Researcher: The target is a bacterial acylphosphatase, a small enzyme that hydrolyzes acyl phosphates. The binder is an antibody Fv, numbered sequentially along each chain.

Target sequence: MKAFFARVEGRVQGVGFRYSCLQKARALGLVGWVRNTPDGAVEVYAEGPEAALEELARWLHKGPLYAQVLNVEIRPMQPTATHHEFRIAY

Starting binder: VH: QVQLVQSGAEVKKPGASVKVSCKASGYTVTLLATHWVRQAPGQGLEWMGRIVFYTGNTKYAPRLQDRVTMTRDTSTSTVYMELSSLRSEDTAVYYCARTFSIDKYYWGQGTTVTVSS VL: DVVMTQSPLSLPVTLGQPASISCKSSQSVTEPQGLIFLNWFQQRPGQSPRRLIYEGSNRSSGVPDRFSGSGSGTDFTLKISRVEAEDVGVYYCMQDHQYPYTFGQGTRLEIK

A model of the two together, with the target as the first chain:
Amino acid sequence: MKAFFARVEGRVQGVGFRYSCLQKARALGLVGWVRNTPDGAVEVYAEGPEAALEELARWLHKGPLYAQVLNVEIRPMQPTATHHEFRIAY
Amino acid sequence: QVQLVQSGAEVKKPGASVKVSCKASGYTVTLLATHWVRQAPGQGLEWMGRIVFYTGNTKYAPRLQDRVTMTRDTSTSTVYMELSSLRSEDTAVYYCARTFSIDKYYWGQGTTVTVSS
Amino acid sequence: DVVMTQSPLSLPVTLGQPASISCKSSQSVTEPQGLIFLNWFQQRPGQSPRRLIYEGSNRSSGVPDRFSGSGSGTDFTLKISRVEAEDVGVYYCMQDHQYPYTFGQGTRLEIK
């Protein structure tokens, strides 16, 4: 089991990013969370198999149809092993 | 063993530019950022900026953003940092650094840049 | 910019004694979901830095268990339970929560 934290910058709020990320992460069998930040970014924390995490990371560079992703910064993290689902956080 | 290998020491005059390279040997991770950090003689560490290898996207320290440019070459697993309009206070050791896994974070060997008239 | 303030700046220690270094940030380096963006680096004389601690308290690979990190929010501590000769060097905290990333001033650890 691996984990990452990602910060996604661009026109990424108000474009369905969190719900698309939720659907993508659940389809990949990942657990964790996605949230909007006050400064206009989206942050993602995900735990699971490395291959699934890499696929989510590549998807984050695209986002949903109307997103304009300008940057994704990914940081490997220690898995907490406390998450049982992928959820939207606030 | 994974290494970050930097280009050699440089001596420059004020007003010139310097371009330092940082190559990852035996390992290519395109989704992670490479950071540049410098250290003036006898001083602490100063973060200069970073480049995300996959996209080429950059963030620079505000103090340097008008003089620093970071680029990458995906075919050679190499990143570059260029600092222009050099001043004597830019004399420092320049390091690249990056994460390879959660518990492994590597620094290059450092590149000494000396700016003197 | 987030200002990182270390104390002490100079730390003479008798071999085998504990050492403690404080790092305080001018604003929180903890995300609302509890993630901590605070790192500790060691720079031995004449060498590149190496990371000791990430996420406030996790040891990097190959770092002895005599090193421990603690803290949250704005207050962080690096402890060495028993200082060894190889621990001589400068220690830096660094936040990677908010651009620009910033380091503390460094704490020089020396054996008395």

Where does the antibody sit?

Modeller: It covers part of the target's sheet, including the strand from L70 to P76, along with a neighboring helix and loops. Every structure and binding outcome here is computed, and none of these antibodies has been made or assayed.

Researcher: Call the best design so far the parent sequence. The first step combines heavy I to Q at position 102, light P to Q at position 32 and light L to V at position 35. How does it fare?

Modeller: About equally in the prediction, so the parent sequence stays. Heavy Q102, in CDR-H3, lies against target P76, M77 and Q78 as isoleucine does. In CDR-L1, light Q32 adds a hydrogen bond to target R35, while the shorter light V35 keeps target M77 but loses F5, W33 and Y45. Gain and loss may offset each other.

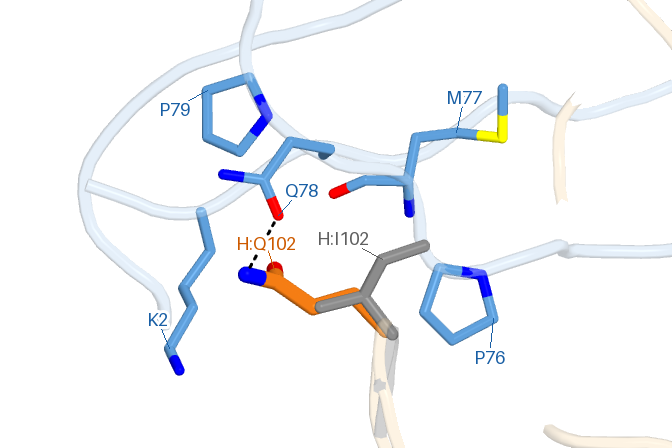
Heavy I to Q at position 102 near target P76, M77 and Q78, with the old side chain gray, the new one orange and target residues blue. Here and below, any dashes link polar atoms that lie close in one sampled model; the discussion ignores those that don't recur across predictions.

Researcher: Does heavy Y to H at position 54 compromise binding?

Modeller: No, it is predicted to match the parent sequence, which stays. Either ring at this CDR-H2 position rests against target H61, which may explain the tolerance, although heavy L32 loses contact with target I74.

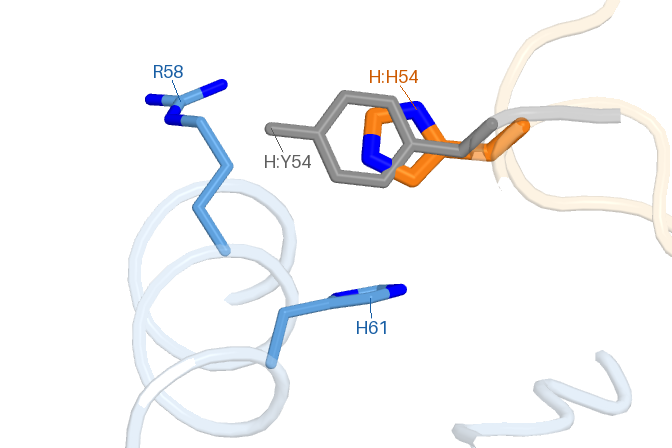
Heavy Y to H at position 54, with target R58 and H61.

Researcher: Would light Q to R at position 33 loosen the hold on the target?

Modeller: Yes, the modelled hold weakens, and the replacement is dropped. Light Q33 lies against target W33 and hydrogen bonds to target R87 and the backbone of Y90. The arginine cannot be placed reliably, so repulsion from nearby target arginines is only a possible reason.

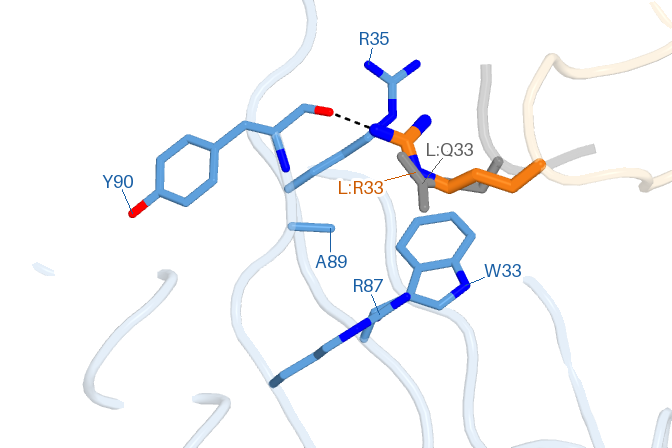
Light Q to R at position 33, with target W33, R35, R87 and Y90.

Researcher: Take heavy T to D at position 30, light Q to M at position 33 and light N to Y at position 58. Is that a downgrade?

Modeller: No, a large predicted upgrade, and it becomes the parent sequence. Light M33 trades glutamine's hydrogen bonds for nonpolar contact with target W33 and A89. Light Y58, in CDR-L2, rests on target Q78, which asparagine only grazes. Heavy position 30, in CDR-H1, has no stable contact either way.

Elsewhere, heavy T55 gains a hydrogen bond to target N71, heavy N57 loses one to the target L70 backbone, and light P32 leaves target R35. Better light-chain packing is a plausible cause, but no replacement can take sole credit.

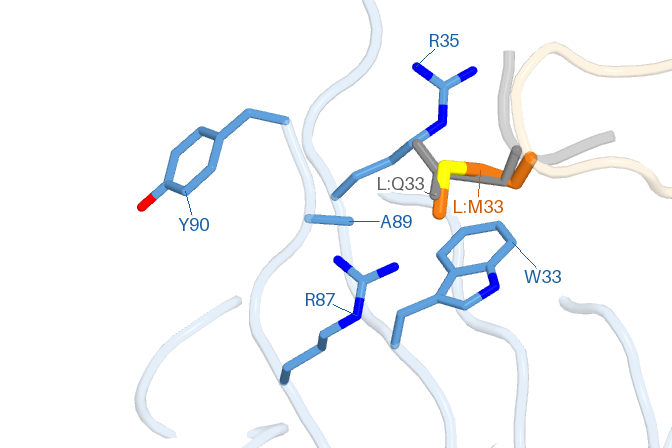
Light Q to M at position 33, with target W33, R87 and A89.

Researcher: With heavy L to E at position 31, heavy K to N at position 59 and light Y to K at position 99, does binding match, exceed or fall short of the parent sequence's?

Modeller: Predicted binding falls far short, so none is kept. Heavy E31 goes from leucine's glancing contacts to lying against target A57 and R58, with a salt bridge to R58. Light K99, in CDR-L3, swaps tyrosine's hydrogen bond and packing with target E73 for a salt bridge. Heavy position 59 has no lasting contact in either model.

Neighbors shift too: heavy Y27 and V29 reach target E54, heavy R50 replaces heavy T55 and N57 at target N71, and light M33 loses target A89. The new charges may not repay the cost of shedding their water, though the cause is not isolated.

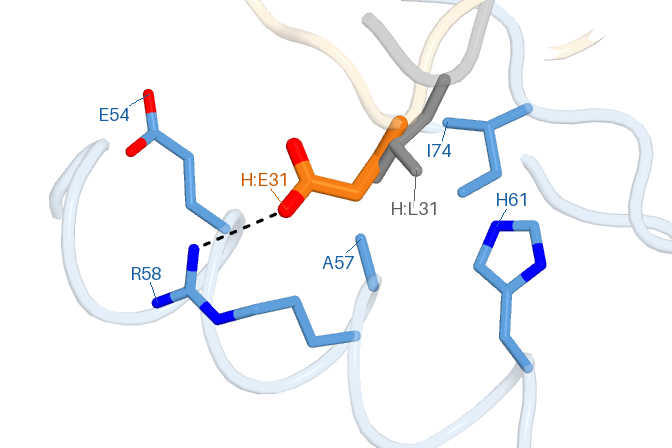
Heavy L to E at position 31, with target E54, A57 and R58.

Researcher: How does light H to F at position 97 fare?

Modeller: It is expected to fare about equally, and is not adopted. Both rings only skim target R75 from CDR-L3. Light M33 picks up contact with target R35, without evident benefit.

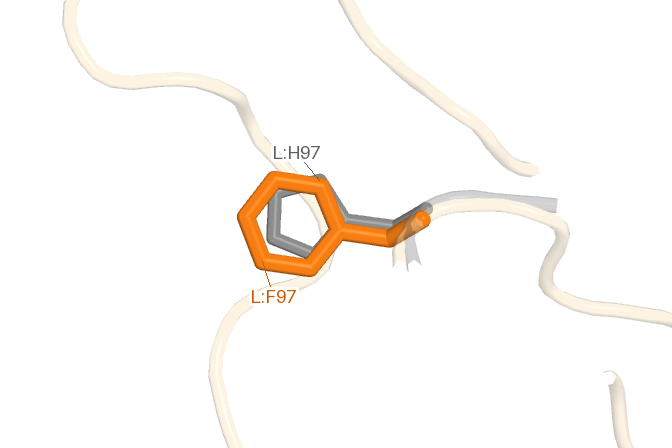
Light H to F at position 97, with no target residue close enough to draw.

Researcher: Do heavy T to S at position 55, light M to P at position 33 and light Y to N at position 58 compromise binding?

Modeller: Yes, severely in the prediction, so the parent sequence stands. Heavy S55 loses threonine's hydrogen bond to target N71 and merely brushes H61. Light P33 keeps target W33 but loses A89, and light N58 scarcely reaches target Q78. New hydrogen bonds, from heavy N57 to the target L70 backbone and light Y101 to target E73, apparently cannot compensate. This again suggests that the light-chain packing matters, though proline may also constrain the loop.

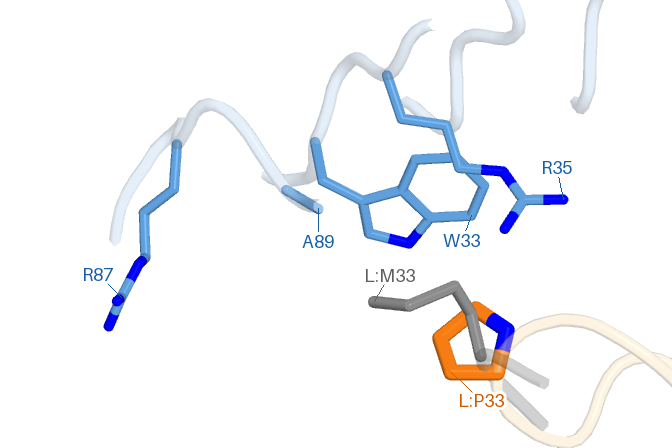
Light M to P at position 33, with target W33 and A89.

Researcher: Would light Y to T at position 54 loosen the hold?

Modeller: Unlikely; the computed hold stays about the same, and tyrosine remains. This framework residue hydrogen bonds to target Q78, while the shorter threonine makes no stable contact. That bond seems dispensable here.

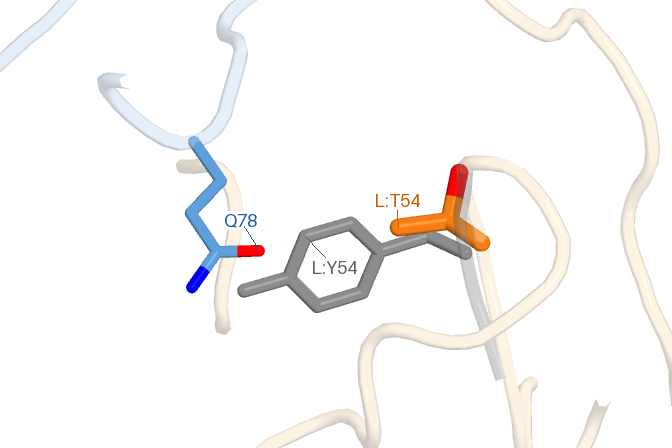
Light Y to T at position 54, with target Q78.

Researcher: Should heavy I to V at position 102 be considered a downgrade?

Modeller: No, it is a predicted upgrade and joins the parent sequence. Both residues sit against target P76 and M77, so the contacts do not explain the gain. Valine keeps the branched, nonpolar shape with one carbon fewer, and may fit more easily.

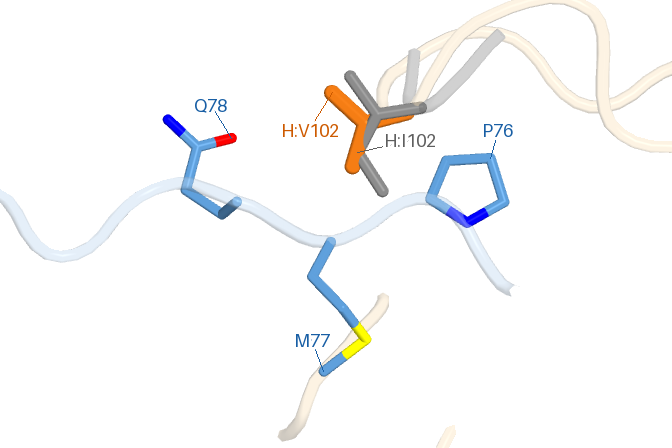
Heavy I to V at position 102, with target P76, M77 and Q78.

Researcher: Does pairing heavy Y to Q at position 54 with heavy V to M at position 102 retain that binding, exceed it or fall short?

Modeller: It is predicted to fall far short, and both are discarded. Heavy Q54 lies against target H61, whereas tyrosine in this parent sequence only grazes target R58. Heavy M102 extends beyond target P76 and M77 to Q78 and P79, while light E55 loses its packing against target Q78. Methionine may crowd this loop, but losing the aromatic ring at heavy position 54 could also contribute.

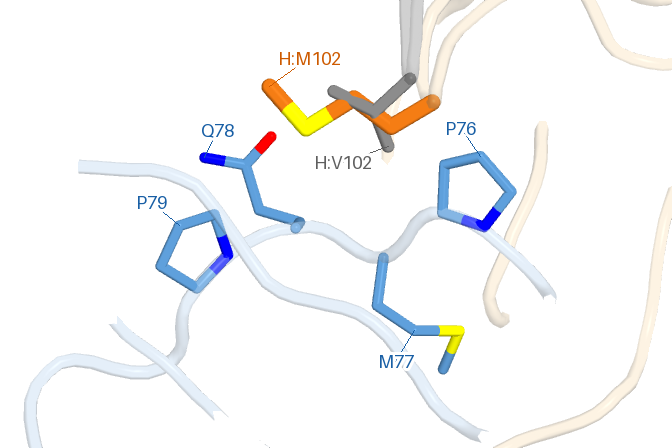
Heavy V to M at position 102, with target P76, M77, Q78 and P79.

Researcher: How does heavy V to N at position 29 fare together with light E to N at position 31?

Modeller: Better in the prediction, and both are carried forward. Light E31 forms a salt bridge with target R35 but also sits near the negative target E43. Neutral light N31 gives up that bridge and just brushes target F5 and E43, so relief of repulsion may help. Light P32 and M33 now meet target R35, and heavy D30 gains a salt bridge to target R58. Heavy position 29 has no stable contact before or after, though it could act through the shape of CDR-H1.

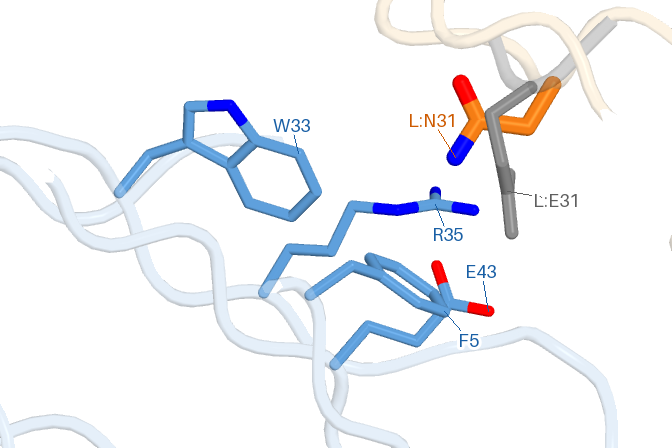
Light E to N at position 31, with target F5, R35 and E43.

Researcher: The next step is all in the light chain: P to D at position 32, S to G at position 60 and H to L at position 97. Does it compromise binding?

Modeller: No, modelled binding matches the parent sequence, which stays. Light D32 turns proline's packing against target R35 into a salt bridge, while light M33 loses target A89, perhaps an even trade. Light position 60 still has no lasting contact, and light position 97 still only skims target R75.

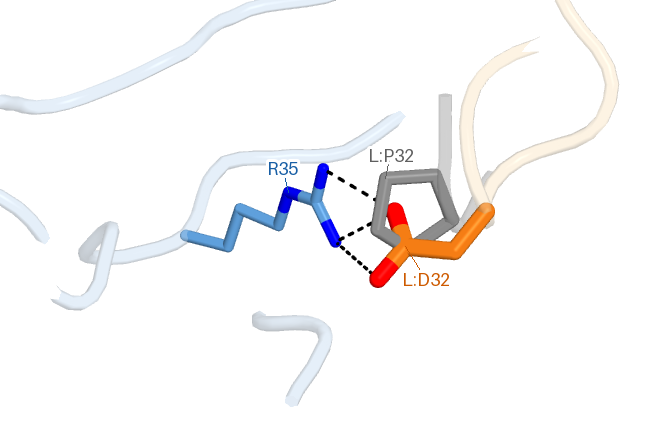
Light P to D at position 32, with target R35.

Researcher: Would light D to N at position 96 weaken the hold?

Modeller: Unlikely; the expected hold is about the same, and aspartate stays. Asparagine in this CDR-L3 position loses the salt bridge to target R75 but keeps the backbone hydrogen bond to it. Heavy R50 also gains a hydrogen bond to target N71. The charge appears unnecessary here.

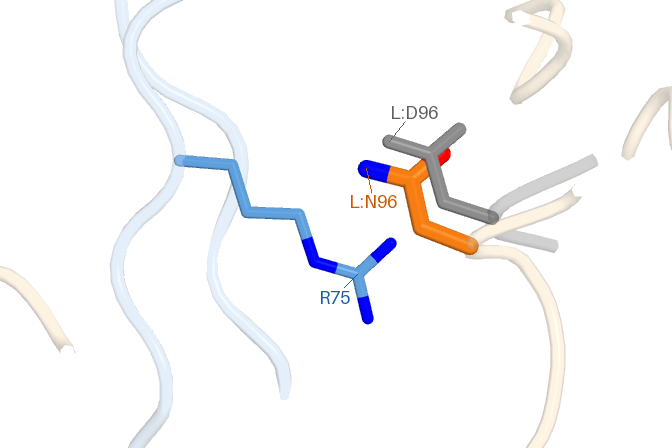
Light D to N at position 96, with target R75.

Researcher: Is heavy D to N at position 30 a downgrade?

Modeller: No, essentially a lateral move in the prediction, and it is not kept. The salt bridge to target R58 disappears and asparagine finds no stable partner. That suggests the bridge contributed little to the earlier gain it accompanied.

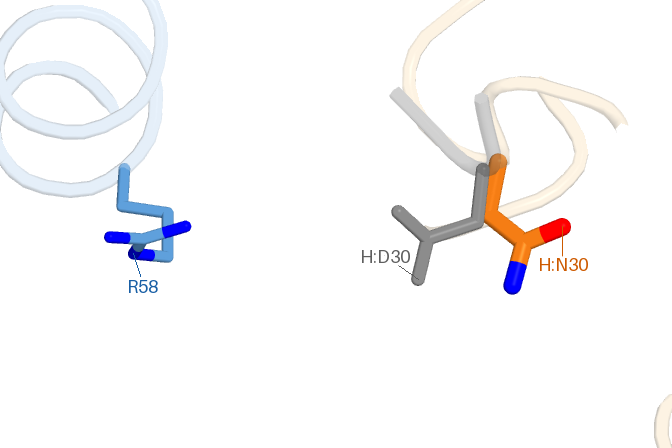
Heavy D to N at position 30, with target R58.

Researcher: With heavy L to F at position 31 and light Y to G at position 101, is binding retained, exceeded or reduced?

Modeller: It is predicted to be retained, leaving the parent sequence unchanged. Heavy F31 spreads across target A57, R58, H61 and I74, where leucine rests on R58 alone. Light G101 loses tyrosine's hydrogen bonds to target E73 and R75. Light Y99 also loses its bond to target E73 and heavy D30 its bridge to target R58, while light D96 settles against target R75. The broader aromatic contact may balance these losses.

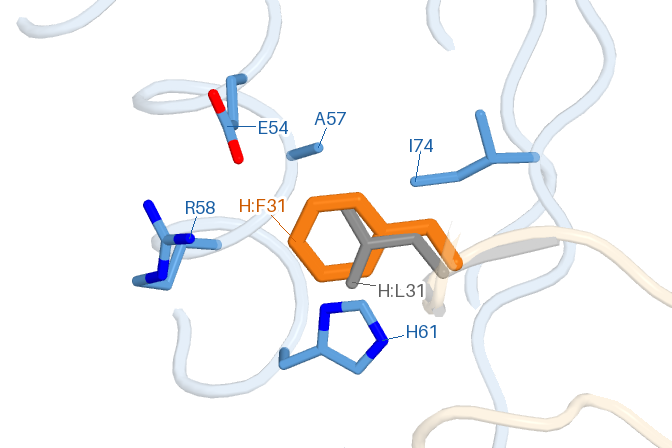
Heavy L to F at position 31, with target A57, R58, H61 and I74.

Researcher: How do light P to D at position 32 and light H to L at position 97 fare as a pair?

Modeller: About equally by prediction, so neither is adopted. Again light D32 bridges to target R35, light L97 hardly meets target R75, and light M33 loses target A89. Heavy R50 gains a hydrogen bond to target N71, and heavy T55 contacts target H61. The similar outcome with or without light G60 suggests that replacement matters little.

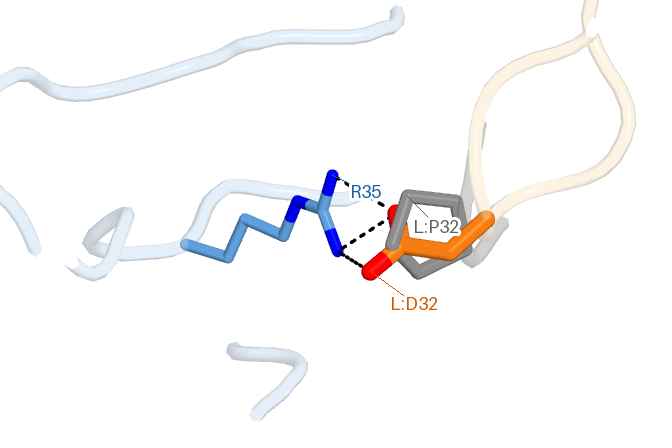
Light P to D at position 32, beside target R35.

Researcher: Which design ranks best overall?

Modeller: The one carrying heavy N29, D30 and V102 with light N31, M33 and Y58. Its predicted binding is far better than the starting design's, and its interface is modelled with confidence.

Its sequence: VH: QVQLVQSGAEVKKPGASVKVSCKASGYTNDLLATHWVRQAPGQGLEWMGRIVFYTGNTKYAPRLQDRVTMTRDTSTSTVYMELSSLRSEDTAVYYCARTFSVDKYYWGQGTTVTVSS VL: DVVMTQSPLSLPVTLGQPASISCKSSQSVTNPMGLIFLNWFQQRPGQSPRRLIYEGSYRSSGVPDRFSGSGSGTDFTLKISRVEAEDVGVYYCMQDHQYPYTFGQGTRLEIK

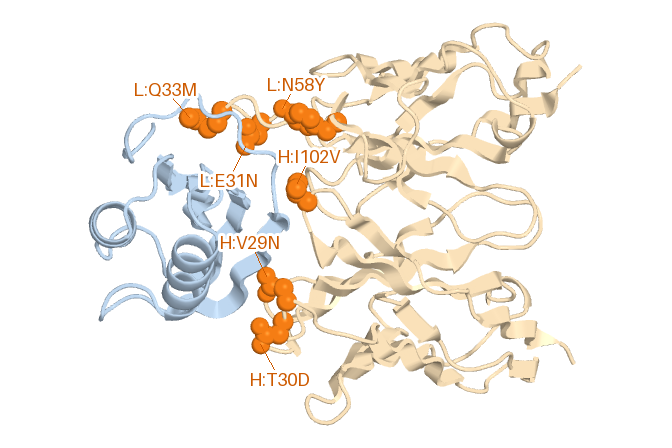
The whole final complex, with the target pale blue, the binder pale orange and side chains that differ from the start as orange spheres.

Researcher: What does this target want from a binder?

Modeller: The predictions favor well-fitted nonpolar contact. Heavy L32, T99 and a compact valine at heavy position 102 gather around target P76, while light L35 and F37 together cover target F5, Y45, R75 and M77. They also favor light M33 against target W33 and A89, aromatic light Y58 on target Q78, and neutral light N31 near target E43, although each of these arrives alongside other replacements.

Polar partners complete the interface: heavy R50 and K59 pair with target E73 and E9, heavy N57 bonds to target N71, and light D96, Y99 and Y101 engage the target E73 and R75 patch. The charges at heavy position 30 and light position 96 each appear optional, as does the hydrogen bond from light Y54.

The predictions disfavor arginine at light position 33. With less certainty, because they come in combinations, they also disfavor proline there, methionine at heavy position 102, and glutamate at heavy position 31 with lysine at light position 99. On this surface, an extra salt bridge or a wider contact does not by itself mean better predicted binding.